Designing a minibinder for Type I-B CRISPR-associated protein Cas8b1/Cst1

Target sequence: MKEKYEGSCHCGKVRFEAELDPADALVCDCSICTKKGVVIGRLDEEDFTLLTPLEELTLYQFNKRIAKHYFCPVCGIHTFNRPRSAPERWVVNLRCLAGIDLAAIEPQQIHGSQLD

Starting binder sequence: GPYFSDDDDEENEEFYEIARDAMTEYFIQQGMDPANARFFAENVAYSPDMREFARQNRDRPPSLEFVADFIRDVEGGNLSDLHEYVV

This is the structural model for those sequences.
Amino acid sequence: MKEKYEGSCHCGKVRFEAELDPADALVCDCSICTKKGVVIGRLDEEDFTLLTPLEELTLYQFNKRIAKHYFCPVCGIHTFNRPRSAPERWVVNLRCLAGIDLAAIEPQQIHGSQLD
Amino acid sequence: GPYFSDDDDEENEEFYEIARDAMTEYFIQQGMDPANARFFAENVAYSPDMREFARQNRDRPPSLEFVADFIRDVEGGNLSDLHEYVV
């Protein structure tokens, strides 16, 4: 069942809201996800609200430079990304969500490294 | 007649299901374990790039050859770019 969460980086500069079901969480073994340490929550466009101007975040792109990975410019925390999809959606780092009990979640393991 | 409808994407559900299954088989042939292959195929086969490729190839069935051509022609044969459809 979807629940609404407030999200932030560590220093508080980046703030957002996300509506999602924690049972749908993913973890991926590809290099970008491994280095981010991300627990992935995928959202539809209407389920994400960004409270910090997007242009203030640090943007990282690679390969075809379509997907957009966003980090706090001050504390460096990966907060969310814009995957290569339509209809457009967001991916949030569940570690940034206030009150979420990550220890109670069993994320689905996906193996993005097998696409290499 | 054509296998893919330009006008009504709801008519294409069977096309996408068959393409997903063919894509799963393609990924398994590339060395992916079956559960991982199904996961990525689900996300790639329903992608906007697949929709556009299917529109441009409306007379082709969603066969193994069709999905292999999609990977070669749209993604340049580089599977590593595909995970961004998901994450």

All structures and effects described here are computed predictions, not measurements.

Q: Binder residue F39, in helix 2, rests against the target's L26 and I110. What does F39I do?

A: It is predicted to be deleterious, so the starting design remains the parent. The mutant has no reliable binding pose, so its contacts are unknown. A shorter, branched side chain may be a poor substitute for the flat ring.

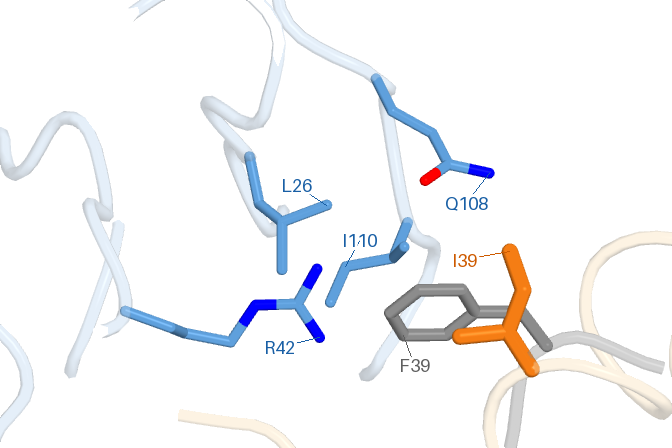
F39I near target L26, R42, Q108 and I110, with the old side chain gray, the new one orange and target residues blue. Only one of the repeated predictions is pictured each time, with dashes for its possible hydrogen bonds; only those that persist from model to model count as bonds in the text.

Q: E75, in binder helix 4, forms salt bridges with target K64 and R84. How does E75Q fare?

A: The calculation disfavors it. Q75 only grazes those residues, and binder D81 loses contact with K64. Glutamine probably keeps glutamate's bulk without the charge that compensates for it.

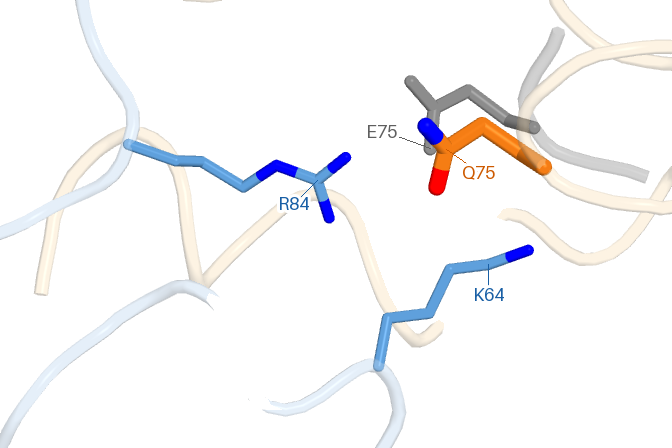
E75Q beside target K64 and R84.

Q: The binder's loop residue M32 lies against target Q114 and L115. What happens with M32E?

A: It is expected to reduce affinity. E32 still touches L115, but despite new contacts elsewhere, binder D33 and N36 lose their hydrogen bonds to Q114. A charge here may unsettle that polar network.

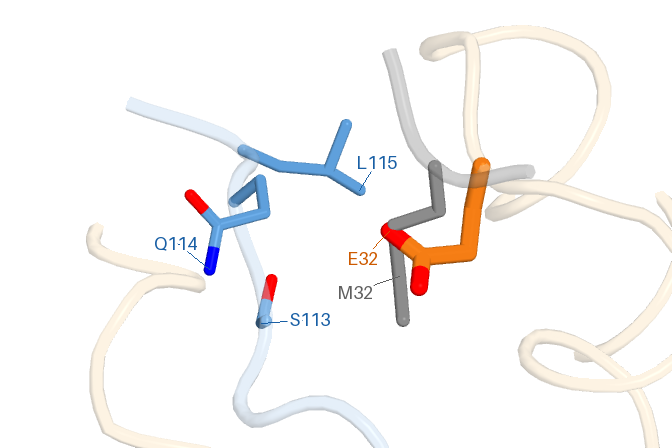
M32E with target S113, Q114 and L115.

Q: Next door, binder D33 hydrogen-bonds to target Q114 through both backbone and side chain. What about D33A?

A: The predicted effect is negative. A33 hardly reaches Q114, and even the backbone bond disappears, suggesting that the aspartate helps position the loop.

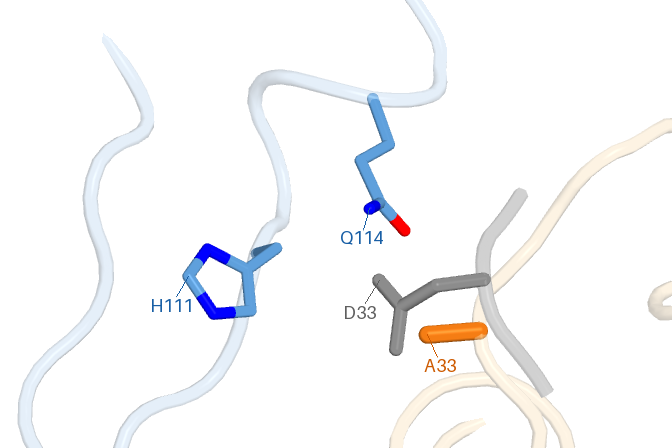
D33A near target H111 and Q114.

Q: What if E75V replaces the binder glutamate that pairs with target K64 and R84?

A: This is predicted to be neutral, and the parent is kept. The backbone of V75 hydrogen-bonds to R84, and binder V74 switches its backbone bond from K64 to R84. These bonds may offset the lost salt bridges.

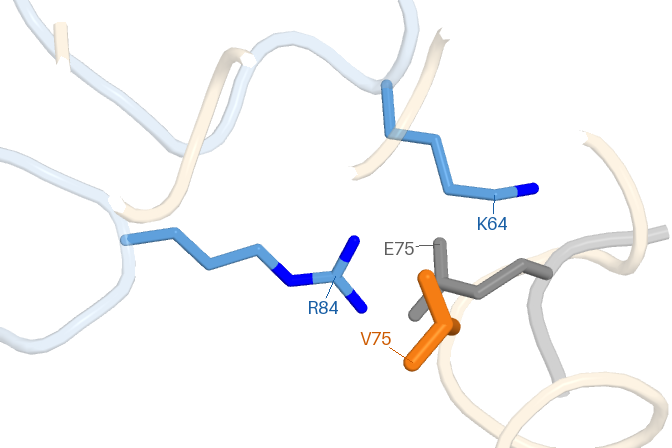
E75V alongside target K64 and R84.

Q: H83, in binder helix 5, contacts target C30 and L115. How does H83L compare?

A: It is expected to enhance affinity, and this mutant becomes the parent. L83 keeps both contacts and adds target G112, while binder V87 gains contact with target C28 and C30. Leucine likely suits this nonpolar patch better than polar histidine does.

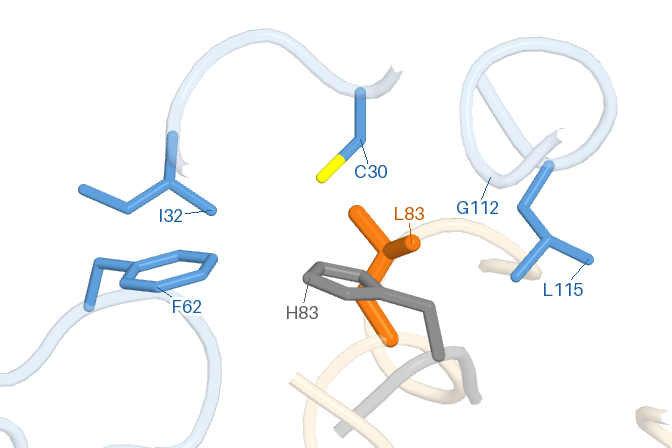
H83L among target C30, I32, F62, G112 and L115.

Q: Binder L83 now spans target C30, G112 and L115. What follows from L83S?

A: This is expected to hurt. S83 touches only C30, and binder F40 also loses L115. Serine seems too small and polar to fill the space.

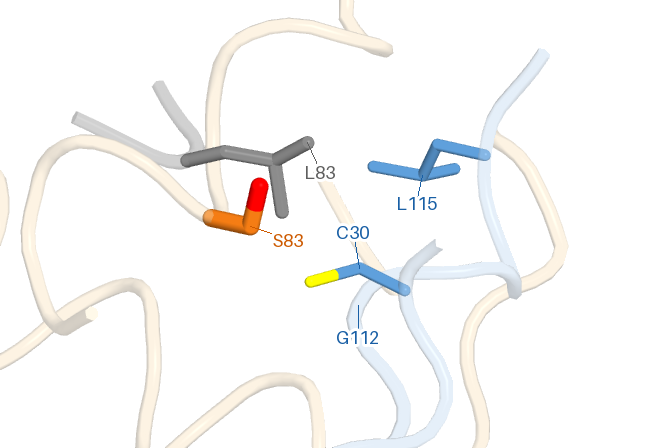
L83S with target C30, G112 and L115.

Q: F40, in binder helix 2, sits against target G112 and L115. What does F40M do?

A: The mutant is disfavored by the calculation. M40 retains L115 but loses G112. Glycine leaves the target backbone exposed, and a broad ring probably covers it better than a slim, flexible chain.

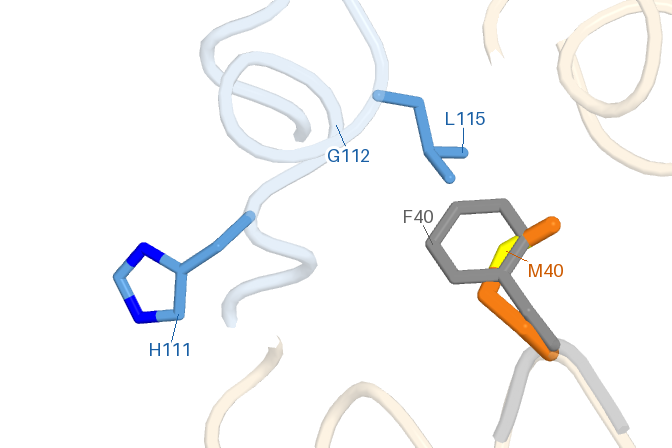
F40M near target H111, G112 and L115.

Q: N36, also in binder helix 2, touches target H111 and hydrogen-bonds to its backbone and to Q114. What is the effect of N36H?

A: It is predicted to be strongly deleterious. H36 keeps the H111 interactions and reaches target I110, but the Q114 bond is gone. Binder L79 and S80 also lose their hold on target L115, so the larger ring may disturb the fit along this whole stretch.

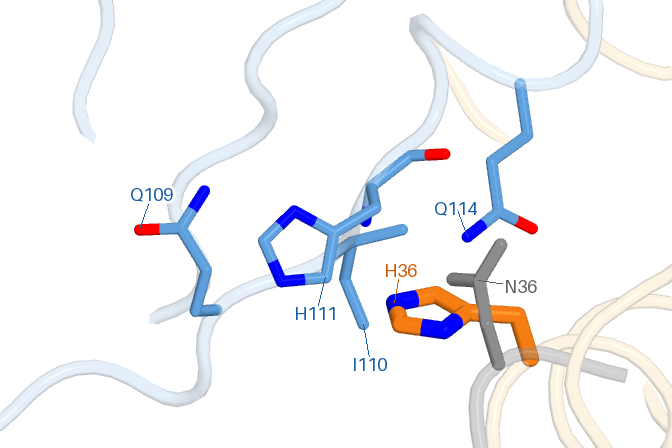
N36H beside target Q109, I110, H111 and Q114.

Q: In the current parent, binder F39 meets target L26, R42 and I110. How does F39L fare?

A: The predicted effect is negative. Of those partners, L39 keeps only I110. Taken with the isoleucine mutant, this suggests that the site needs the ring's reach and shape as well as hydrophobicity.

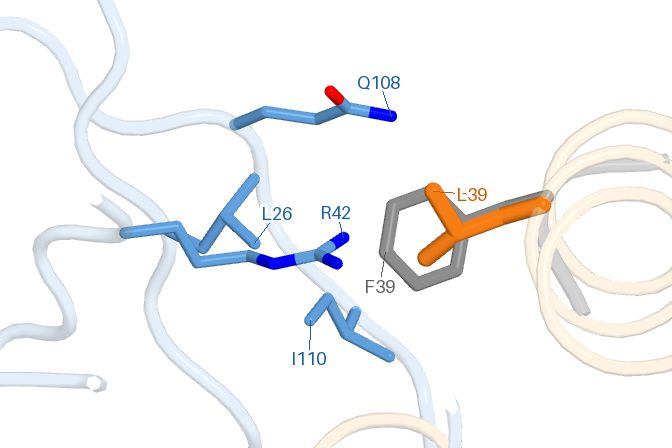
F39L with target L26, R42, Q108 and I110.

Q: Binder E75 now makes a salt bridge with target R84 alone. What happens with E75S?

A: It is predicted to be beneficial and is carried forward in the new parent. S75 merely brushes target K64, while the backbone of binder V74 trades K64 for R84, as in the valine mutant. A small side chain may let the backbone settle against R84, though the contacts do not explain why serine outdoes valine.

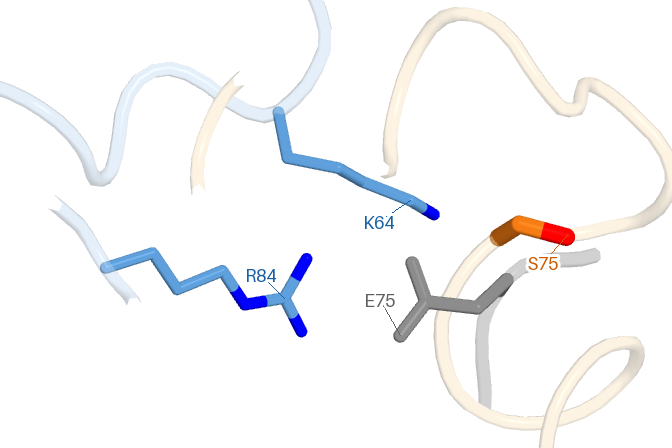
E75S near target K64 and R84.

Q: V87, the binder's last residue, nestles against target C28, C30 and C33. What about V87L?

A: Affinity is expected to fall. Of these cysteines, L87 contacts only C33. The longer leucine probably cannot tuck in where compact valine does.

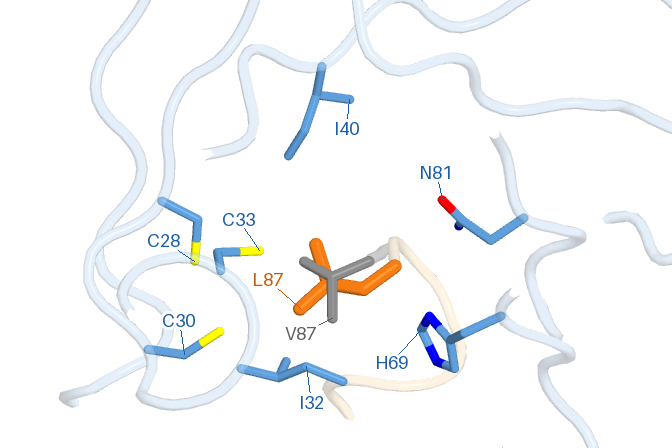
V87L among target C28, C30, C33 and their neighbors.

Q: Binder S75 makes only glancing contact with target K64. What does S75Y do?

A: It is expected to hurt a great deal. Y75 scarcely engages K64 or R84, and binder V74 and Y85 both lose hydrogen bonds to R84. The bulky ring likely disrupts the arrangement around this arginine, consistent with a preference for small residues here.

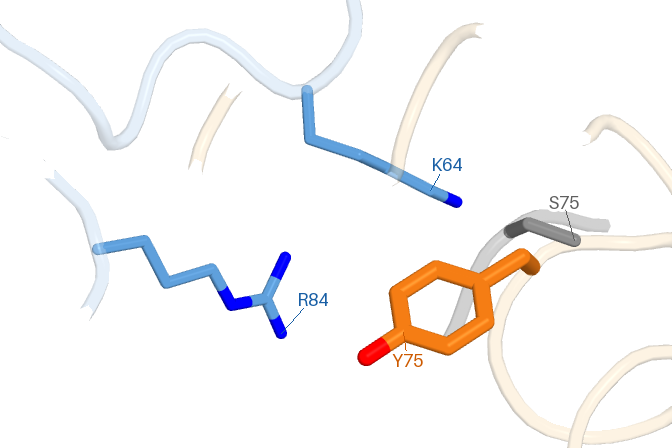
S75Y beside target K64 and R84.

Q: E84, in binder helix 5, hydrogen-bonds to the backbone of the target's K64–A67 loop, rests against that loop, and pairs backbones with target R84. How does E84M compare?

A: The calculation disfavors it. M84 keeps the backbone pairing and touches target F62, A67 and H69, but the hydrogen bonds to the loop vanish. The carboxylate probably accepts bonds from the loop's backbone NH groups, a role methionine cannot fill.

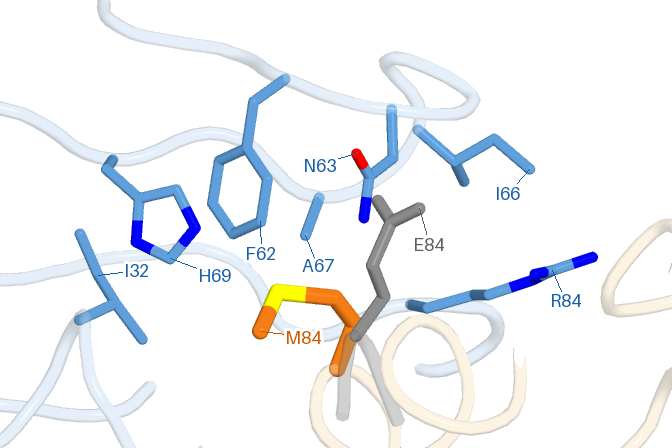
E84M with target F62, N63, I66, A67, H69 and R84.

Q: The neighboring binder residue, Y85, lies against target R84 and S85, hydrogen-bonding to R84 and, through its backbone, to S85. What is the effect of Y85F?

A: The predicted effect is neutral, so tyrosine stays. F85 loses the R84 bond but still lies against both residues and adds a backbone pairing with S85. The hydroxyl appears dispensable while the ring remains.

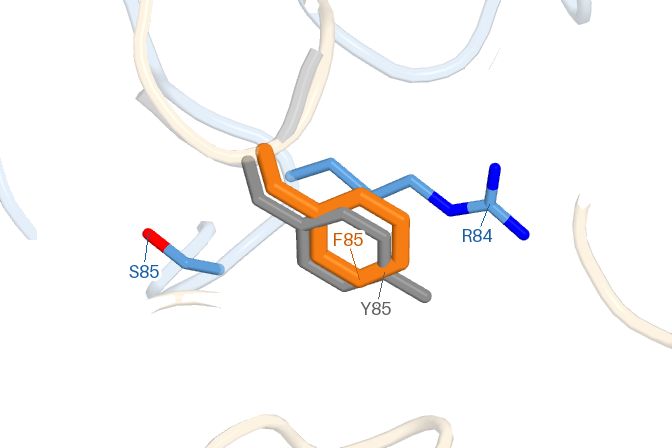
Y85F next to target R84 and S85.

Q: Binder F40 still covers target G112 and L115. What happens with F40W?

A: It is expected to help, and the mutation is kept. W40 has the same partners, and binder N36 now also rests against target Q114. The wider ring may cover this surface more fully, which would fit the methionine result.

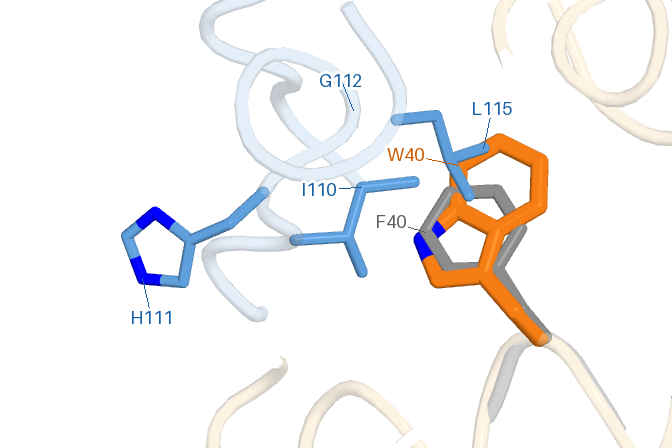
F40W with target I110, H111, G112 and L115.

The best design combines H83L, E75S and F40W, and is predicted to be far better than the start, with a confidently modelled interface.

Final binder sequence: GPYFSDDDDEENEEFYEIARDAMTEYFIQQGMDPANARFWAENVAYSPDMREFARQNRDRPPSLEFVADFIRDVSGGNLSDLLEYVV

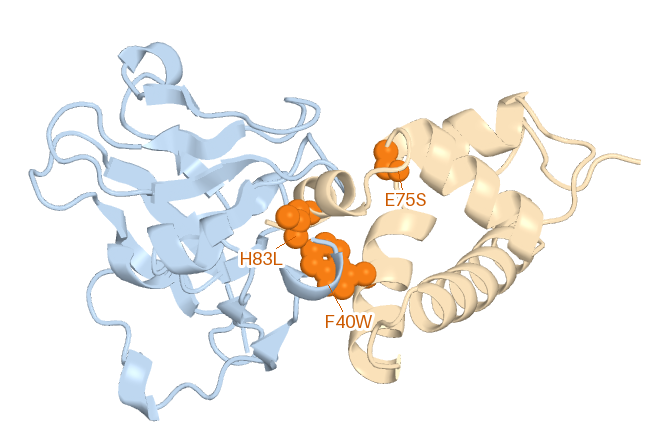
The final complex, with the target pale blue, the binder pale orange and the side chains that differ from the start as orange spheres.

Q: What does this target want from a binder?

A: The predictions favor nonpolar cover for target G112 and L115, supplied by tryptophan at binder position 40 and leucine at 83. They also favor phenylalanine at 39 against target L26, R42 and I110, and compact valine at 87 against the target's cysteines. Methionine at 40, serine at 83, aliphatic residues at 39 and leucine at 87 are disfavored.

The favored polar anchors are binder D33 and N36, which bond to target Q114, and binder E84, which holds the target's K64–A67 loop. Removing these bonds, or placing glutamate at binder position 32, is expected to hurt. Near target R84, either tyrosine or phenylalanine serves at binder position 85, while 75 does best with a small serine. The salt bridges from 75 appear expendable, but the calculation disfavors glutamine there, and especially tyrosine.